Scientist: The target is the PadR N-terminal domain-containing transcription regulator: MGTKADVWQGTLALMILRTLDALGPQHGYGIARRIEQTSGDRLSVNYGTLHPALLKLEQEGAISSEWGQSENGRRAKFYTLTRRGRTEMARASREWAEATAIMARFLGEGGGA

The starting minibinder is: SNPALAALAAILADLQAKLDAGEKLTKSELDRIMDRADELFDEAMSDSDDPAEREEIEEVYFRVNFLYYFAIMRAPDDDQ

Backbone model:
């Protein structure tokens, strides 16, 4: 029961998991581009930000990866959401929803809700 | 030492520096870089039995491959 959850922590991780859930298997640039598009280009997702997040998620078993072939015929590493990843996504989504609800109370009646 | 790994790392450093500097690479230039990186990756992996070294080879290759896609997908068509 952590009432002051660090809502910033895992934000990129959750975006990655949601992206893979929506798109199915996808390579790193494809993930980055979808996140940028979904944010209305308010987020910039580059190599230095994305690679460590993907590595950590893979090490934790939330995603798996395999080399495959992109439409240009060249190798690309494709990431796939695992069953553990779906469980983690659900958990992180609930924590985010709780954190959002808590913050909304501090900002006054859900901020125009 | 693994000369193919060293060459692959040099490709990574050069590509990273060019992209950081805003240098525009043509699709042909990027494809040549990635062809070379593919050859070096296969060579480096075939020459290595050390798990730690193999992990480094894969990491360096992955970084080159990732930057390639970042660059190729944003590259303008040839100036011609």
């Amino acid at each position: 029961m952590g009432t002051k959850a660090d809502v910033w922590q895992g934000t990129l991780a959750l975006m990655i998991l949601r992206t893979l859930d929506a798109l199915g298997p996808q390579h790193g640039y494809g993930i980055a581009r979808r996140i940028e598009q979904t944010s209305g280009d308010r987020l910039s997702v580059n190599y230095g930000t994305l690679h460590p997040a993907l590595l950590k998620l893979e090490q934790e078993g939330a995603i798996s990866s395999e080399w495959g072939q992109s439409e240009n015929g060249r190798r690309a590493k494709f990431y796939t959401l695992t069953r553990r990843g779906r469980t983690e996504m659900a958990r992180a989504s609930r924590e985010w929803a709780e954190a959002t609800a808590i913050m909304a109370r501090f900002l006054g009646e859900g901020g125009g809700a | 030492s693994n000369p193919a790994l060293a060459a692959l790392a040099a490709i990574l450093a050069d590509l990273q520096a060019k992209l950081d500097a805003g240098e525009k690479l043509t699709k042909s230039e990027l494809d040549r870089i990635m062809d070379r990186a593919d050859e070096l990756f296969d060579e480096a992996m075939s020459d290595s039995d050390d798990p730690a070294e193999r992990e480094e080879i894969e990491e360096v290759y992955f970084r080159v491959n990732f930057l390639y896609y970042f660059a190729i997908m944003r590259a303008p068509d040839d100036d011609q």

Where do they meet?

Colleague: The binder's second and third helices face a site spanning the target's helical residues Y29, Y47 and H51 and its strand residues W67, R74 and R75. The structures and binding effects here are all model predictions, presumably reasonable guesses, but not measurements.

Scientist: Is binding gained or reduced with D to Y at binder position 38?

Colleague: Sharply reduced, in the prediction. D38, in the second helix, forms a salt bridge with target R74, whereas tyrosine rests against target R75. Packing apparently cannot replace the charge pairing.

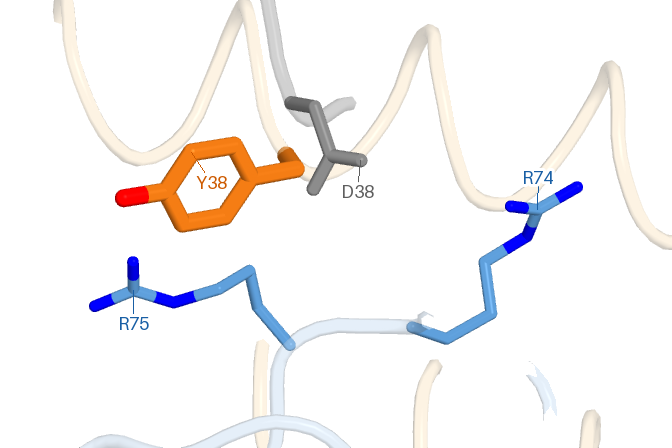
D to Y at position 38 near target R74 and R75, with the old side chain gray, the new one orange and target residues blue. The close-ups each come from a single predicted structure, whose polar contacts are dashed; the text counts only contacts that most of the models share.

Scientist: Does Y to I at position 69, in the third helix, undermine what the starting design does well?

Colleague: No, it is predicted to build on it, and becomes the best design so far. Isoleucine gives up tyrosine's hydrogen bonds, including those to target S70 and N72, and packs against target H27 and A76. Binder L19 and D20 also reach target Y47. A nonpolar side chain may suit this spot.

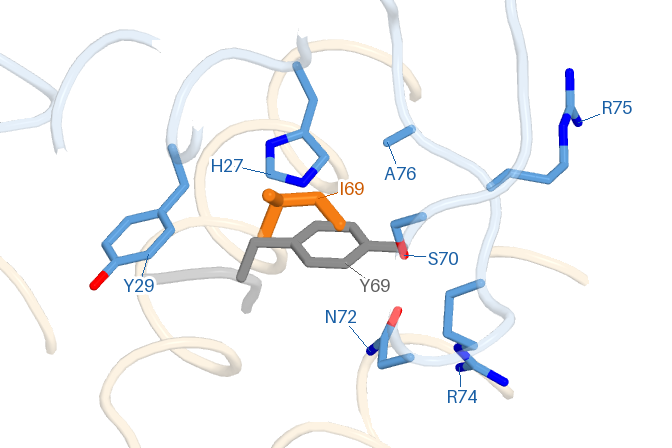
Y to I at position 69, with target H27, S70, N72 and A76.

Scientist: Does the variant with E to K at position 59 lose affinity?

Colleague: Yes, predicted affinity is lost. Neither side chain holds a steady target contact here, so contacts don't explain it.

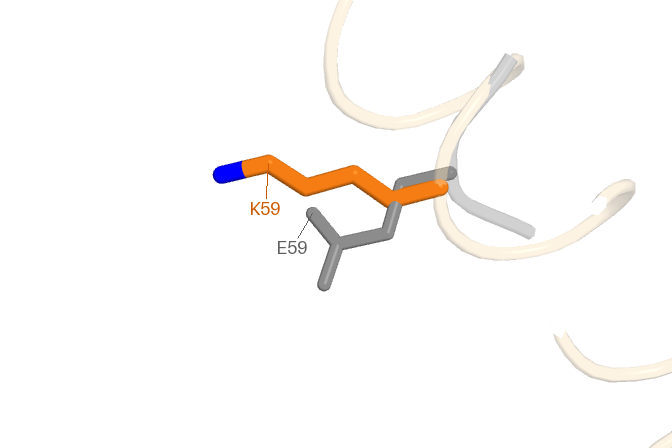
E to K at position 59, with no target residue near enough to draw.

Scientist: How does D to R at position 31, with I to V at position 72, fare?

Colleague: Far worse, as modelled. Position 31 loses a backbone hydrogen bond with target R74, and position 72 its faint contact with target N72. Arginine beside arginine may be unfavorable, but either change could be responsible.

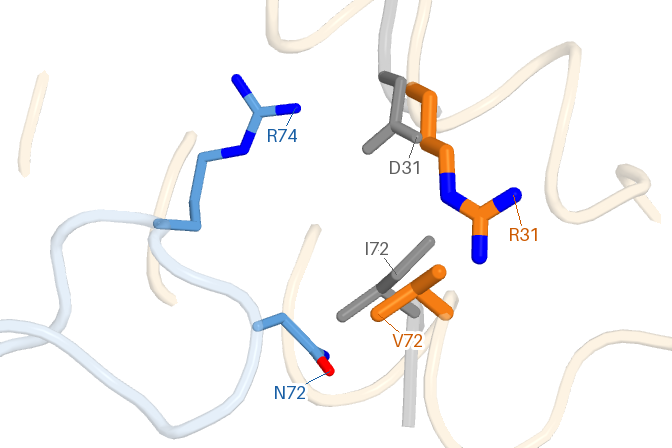
D to R at position 31 and I to V at position 72, with target N72 and R74.

Scientist: Is binding gained or reduced with M to S at position 34 and N to Q at position 65?

Colleague: Predicted binding is greatly reduced. M34 lies against target R74, while N65 touches target W67 and hydrogen-bonds to the target's R75 backbone. The variant cannot be placed reliably, so its contacts are unknown and neither change can be singled out.

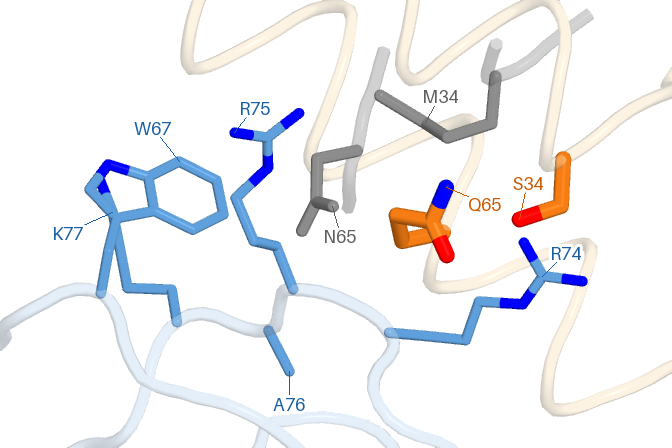
M to S at position 34 and N to Q at position 65, with target W67, R74 and R75.

Scientist: Does M to D at position 73 undermine the best design so far?

Colleague: Yes, severely, in the model. Methionine packs against target Y29 and E71, but aspartate only grazes Y29. The binder shifts, and its L19 and D20 leave target Y47. In this setting, aspartate seems to offer nothing for the lost packing.

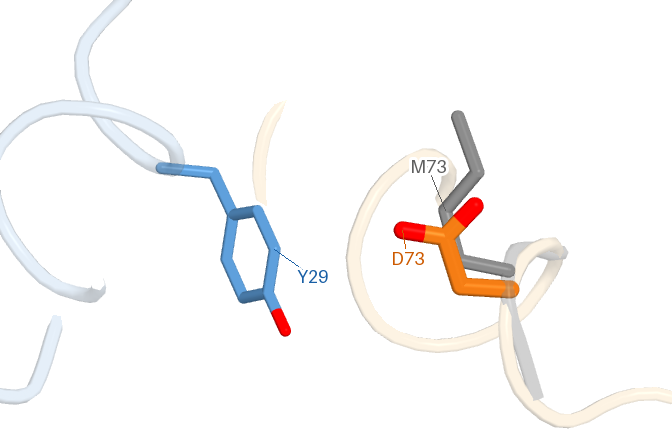
M to D at position 73 beside target Y29, with the old binder laid onto the new pose.

Scientist: Does F to Y at position 70 cost affinity?

Colleague: Yes, predicted affinity falls steeply. F70 nestles among target G28, Y29, A32, N46, Y47 and L50. Tyrosine hydrogen-bonds to the target's V45 backbone but loses G28, Y29 and L50, suggesting that a hydroxyl fits poorly while this ring is so enclosed.

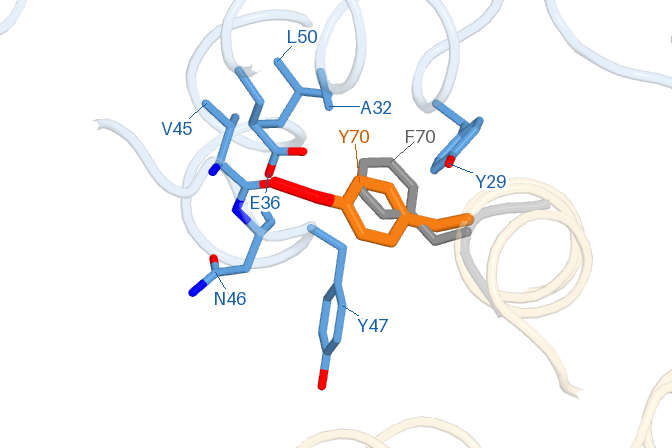
F to Y at position 70, with target Y29, A32, V45, Y47 and L50.

Scientist: How does R to E at position 63, with I to L at position 72, compare?

Colleague: It is predicted to fare much worse. Position 63 still touches target H51, and position 72 still brushes target N72. Elsewhere, hydrogen bonds to target Y47 and N72 disappear, but this trial cannot say which change matters.

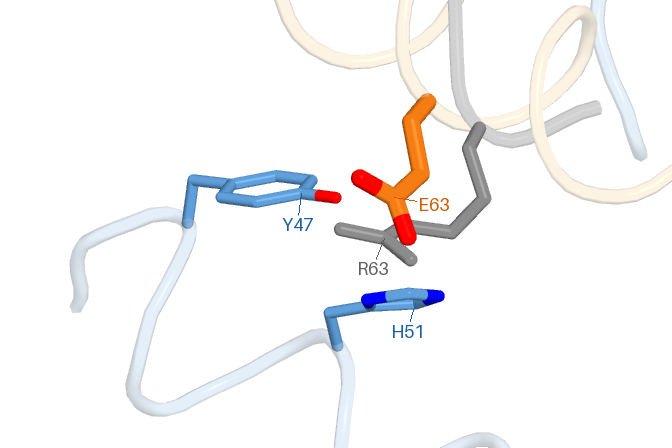
R to E at position 63, with target Y47 and H51.

Scientist: Is binding gained or reduced with I to L at position 72 alone?

Colleague: Strongly reduced, by prediction, so this change could account for the previous loss. Both isomers hardly reach target N72, yet binder L19 and D20 lose their hydrogen bonds to target Y47. The effect may be indirect, since local contacts don't explain it.

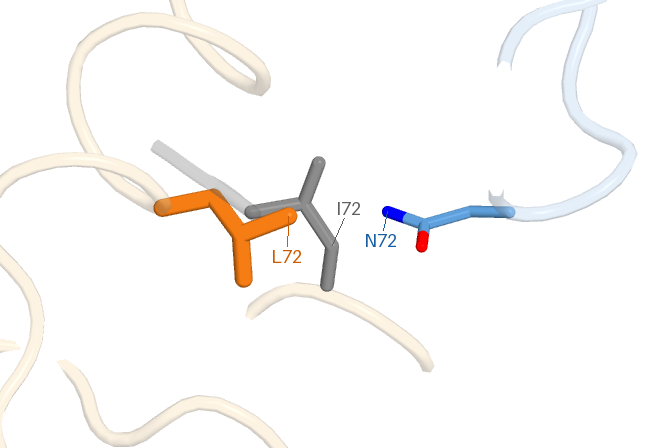
I to L at position 72, with target N72.

Scientist: Does I to F at position 69, with M to D at position 73, undermine the best design so far?

Colleague: No, the pair is predicted to improve on it and is carried forward. The binder shifts, F69 adds target Y29, S70 and R74 to isoleucine's contacts, and D73 hydrogen-bonds to Y29. Since D73 alone does badly, the larger ring may favor a pose in which aspartate becomes useful.

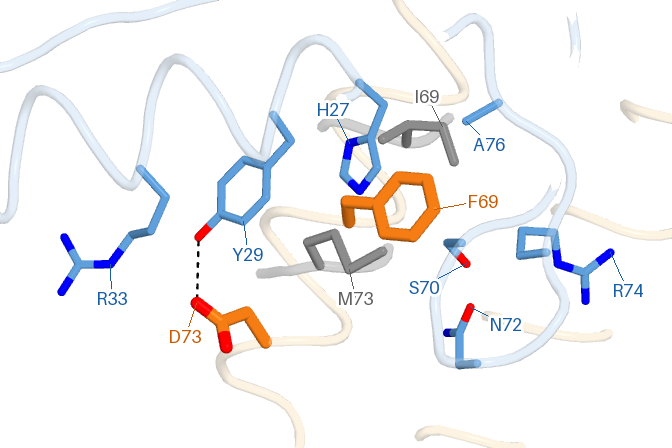
I to F at position 69 and M to D at position 73, with target H27, Y29, S70, R74 and A76.

Scientist: In this new setting, does F to Y at position 70 lose affinity?

Colleague: No, computed affinity is preserved. Either ring now touches only target Y29, which probably leaves room for the hydroxyl. The design keeps F70.

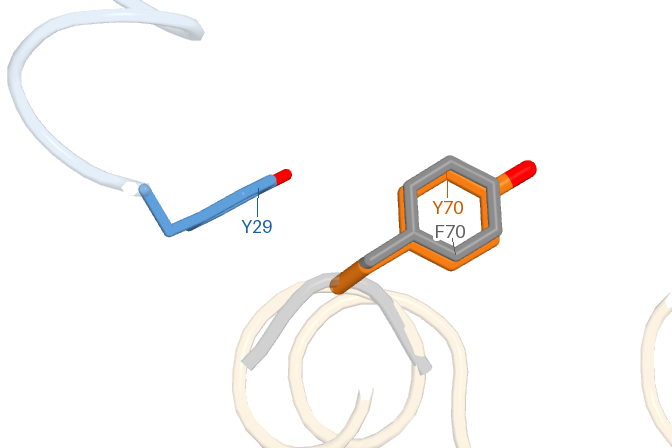
F to Y at position 70, with target Y29.

Scientist: How does F to I at position 70 fare?

Colleague: Worse, in the prediction. Isoleucine still meets target Y29, but binder F69 loses target R74 and A76, and the binder's own R74 loses its hydrogen bond to Y29. An aromatic ring here may help seat its neighbors.

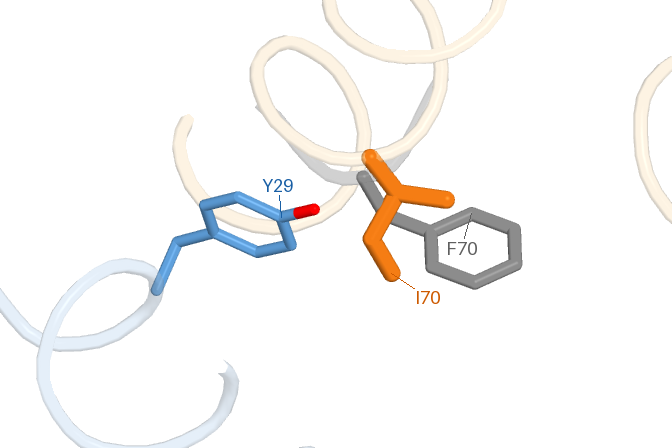
F to I at position 70, with target Y29.

Scientist: Is binding gained or reduced with D to S at position 38?

Colleague: Reduced, as modelled. D38 now pairs with target R74 and R75, and neutral serine holds neither. Together with the tyrosine trial, this suggests that the negative charge matters.

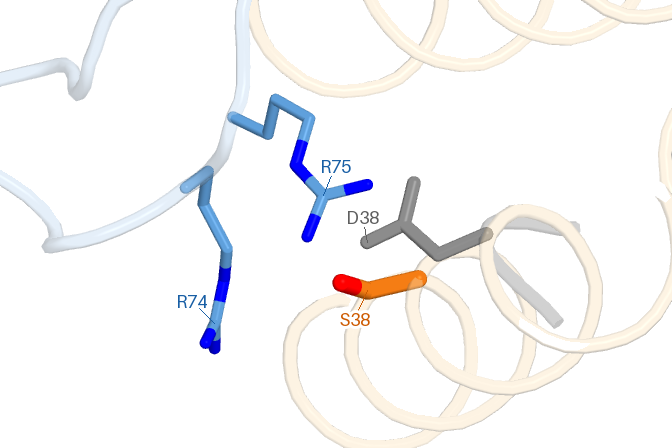
D to S at position 38, with target R74 and R75.

Scientist: Does F to L at position 62 undermine the best design so far?

Colleague: No, it builds on it in the prediction and takes its place. This third-helix residue moves from target G28, H51, L54 and Y79 to target W67 and K77, while binder Y61 gains target R75. The smaller side chain may let the helix settle against the strands.

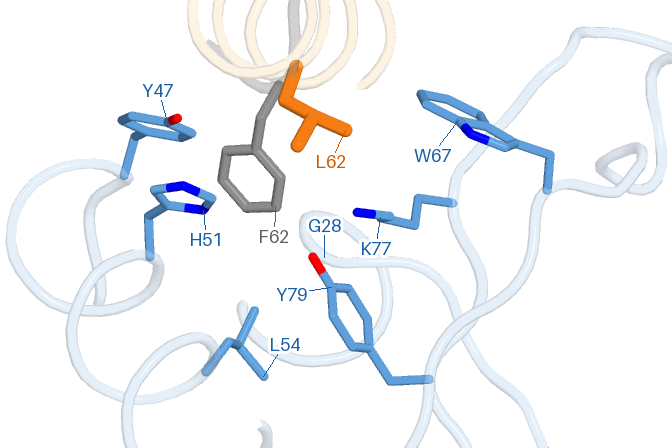
F to L at position 62, with target G28, H51, L54, W67, K77 and Y79.

Scientist: Does F to Y at position 69 cost affinity?

Colleague: Yes, predicted affinity drops. Tyrosine hydrogen-bonds to target S70 and N72 but loses the packing against target R74 and A76. As with isoleucine earlier, nonpolar contact seems worth more here than those bonds.

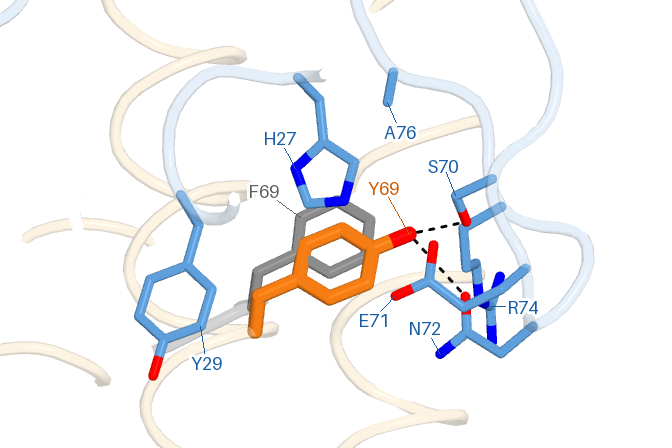
F to Y at position 69, with target H27, Y29, S70, N72, R74 and A76.

Scientist: How does D to E at position 73 compare?

Colleague: About equally, by prediction. Glutamate keeps the hydrogen bond to target Y29 and adds a salt bridge with target R33, without clear benefit. D73 stays.

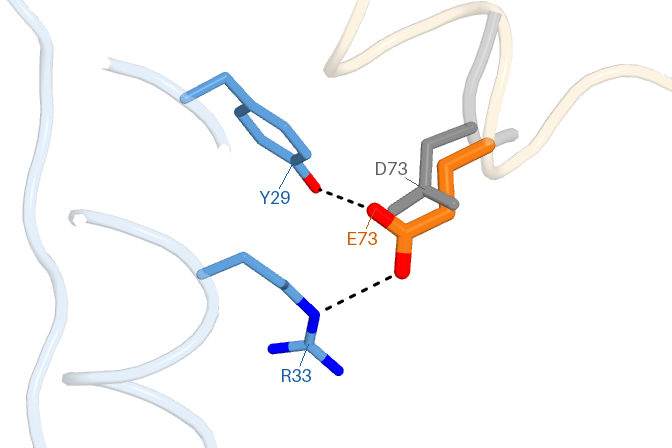
D to E at position 73, with target Y29 and R33.

Scientist: Is binding gained or reduced with E to K at both positions 23 and 59?

Colleague: Neither; predicted binding is essentially unchanged, and the pair is not kept. Position 23, in a loop, has no lasting target contact either way. K59 gives up glutamate's hydrogen bond to target H51, so that bond may be dispensable, unless K23 compensates.

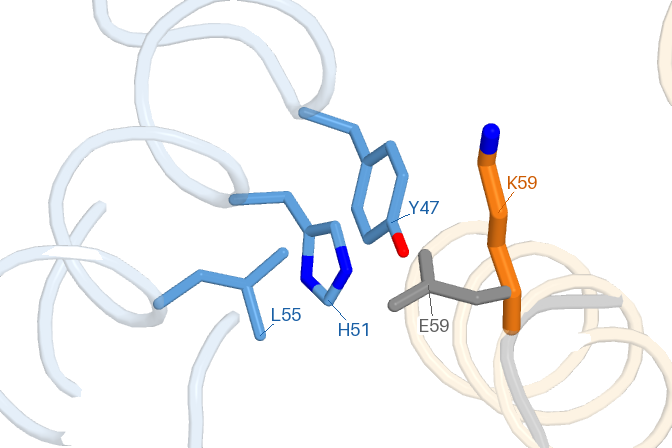
E to K at position 59, with target Y47, H51 and L55.

Scientist: Does Y to R at position 61 undermine the best design so far?

Colleague: No, it keeps pace in the model, though Y61 stays. Arginine retains the packing against target W67 but puts a positive charge near target R75. A new hydrogen bond from binder E58 to W67 may help offset that.

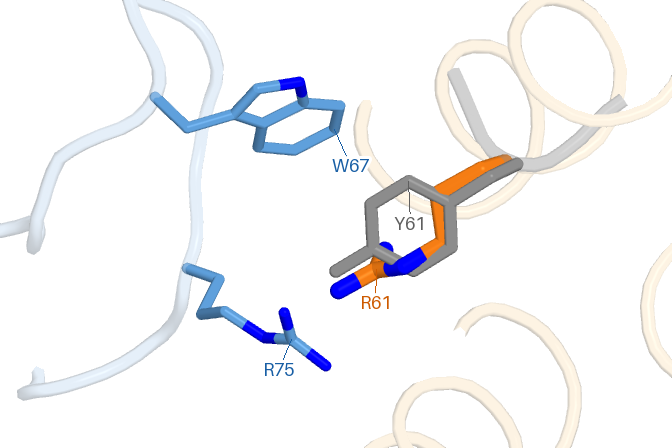
Y to R at position 61, with target W67 and R75.

Scientist: Does D to M at position 73 lose affinity?

Colleague: Yes, the predicted loss is large. Methionine touches target Y29 but cannot replace the hydrogen bond, and binder F41 and E58 lose target W67. Methionine does better than aspartate alongside I69, so the preference apparently depends on the surrounding residues and pose.

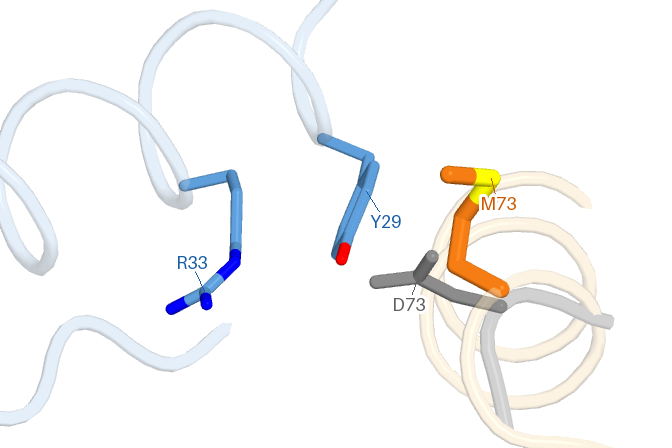
D to M at position 73, with target Y29 and R33.

Scientist: Which design is best overall?

Colleague: The one from the trial at position 62, combining F to L there, Y to F at position 69 and M to D at position 73. It is predicted to bind far better than the start, with a confidently modelled interface. Its sequence is: SNPALAALAAILADLQAKLDAGEKLTKSELDRIMDRADELFDEAMSDSDDPAEREEIEEVYLRVNFLYFFAIDRAPDDDQ

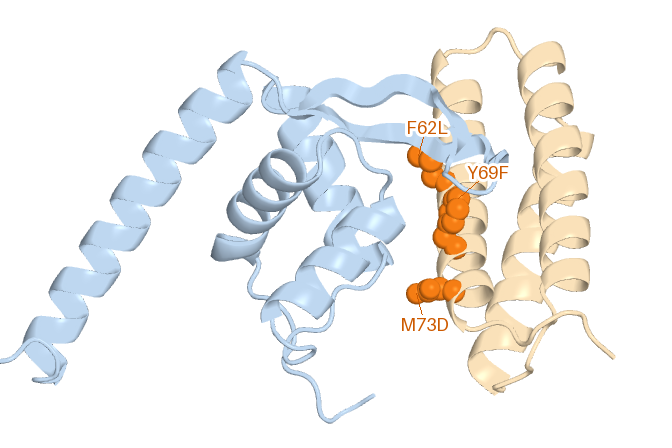
The final complex, with the target pale blue, the binder pale orange and side chains that differ from the start as orange spheres.

Scientist: What does this target want from a binder?

Colleague: The predictions favor an acidic second helix, with D31, D35, D38 and D42 facing target R74 and R75, supported by packing from M34 and F41. On the third helix, they favor leucine at 62 against target W67 and K77, and phenylalanine at 69 among target H27, Y29 and A76. With that phenylalanine, they favor an acid at 73 and an aromatic ring at 70, both against target Y29. Binder N65 and F66 also contact the target, though neither is tested alone.

They disfavor removing the charge at 38, adding a hydroxyl to the ring at 69, and replacing I72 with leucine. Positions 70 and 73 are best judged in context, because their predicted preferences shift with the pose.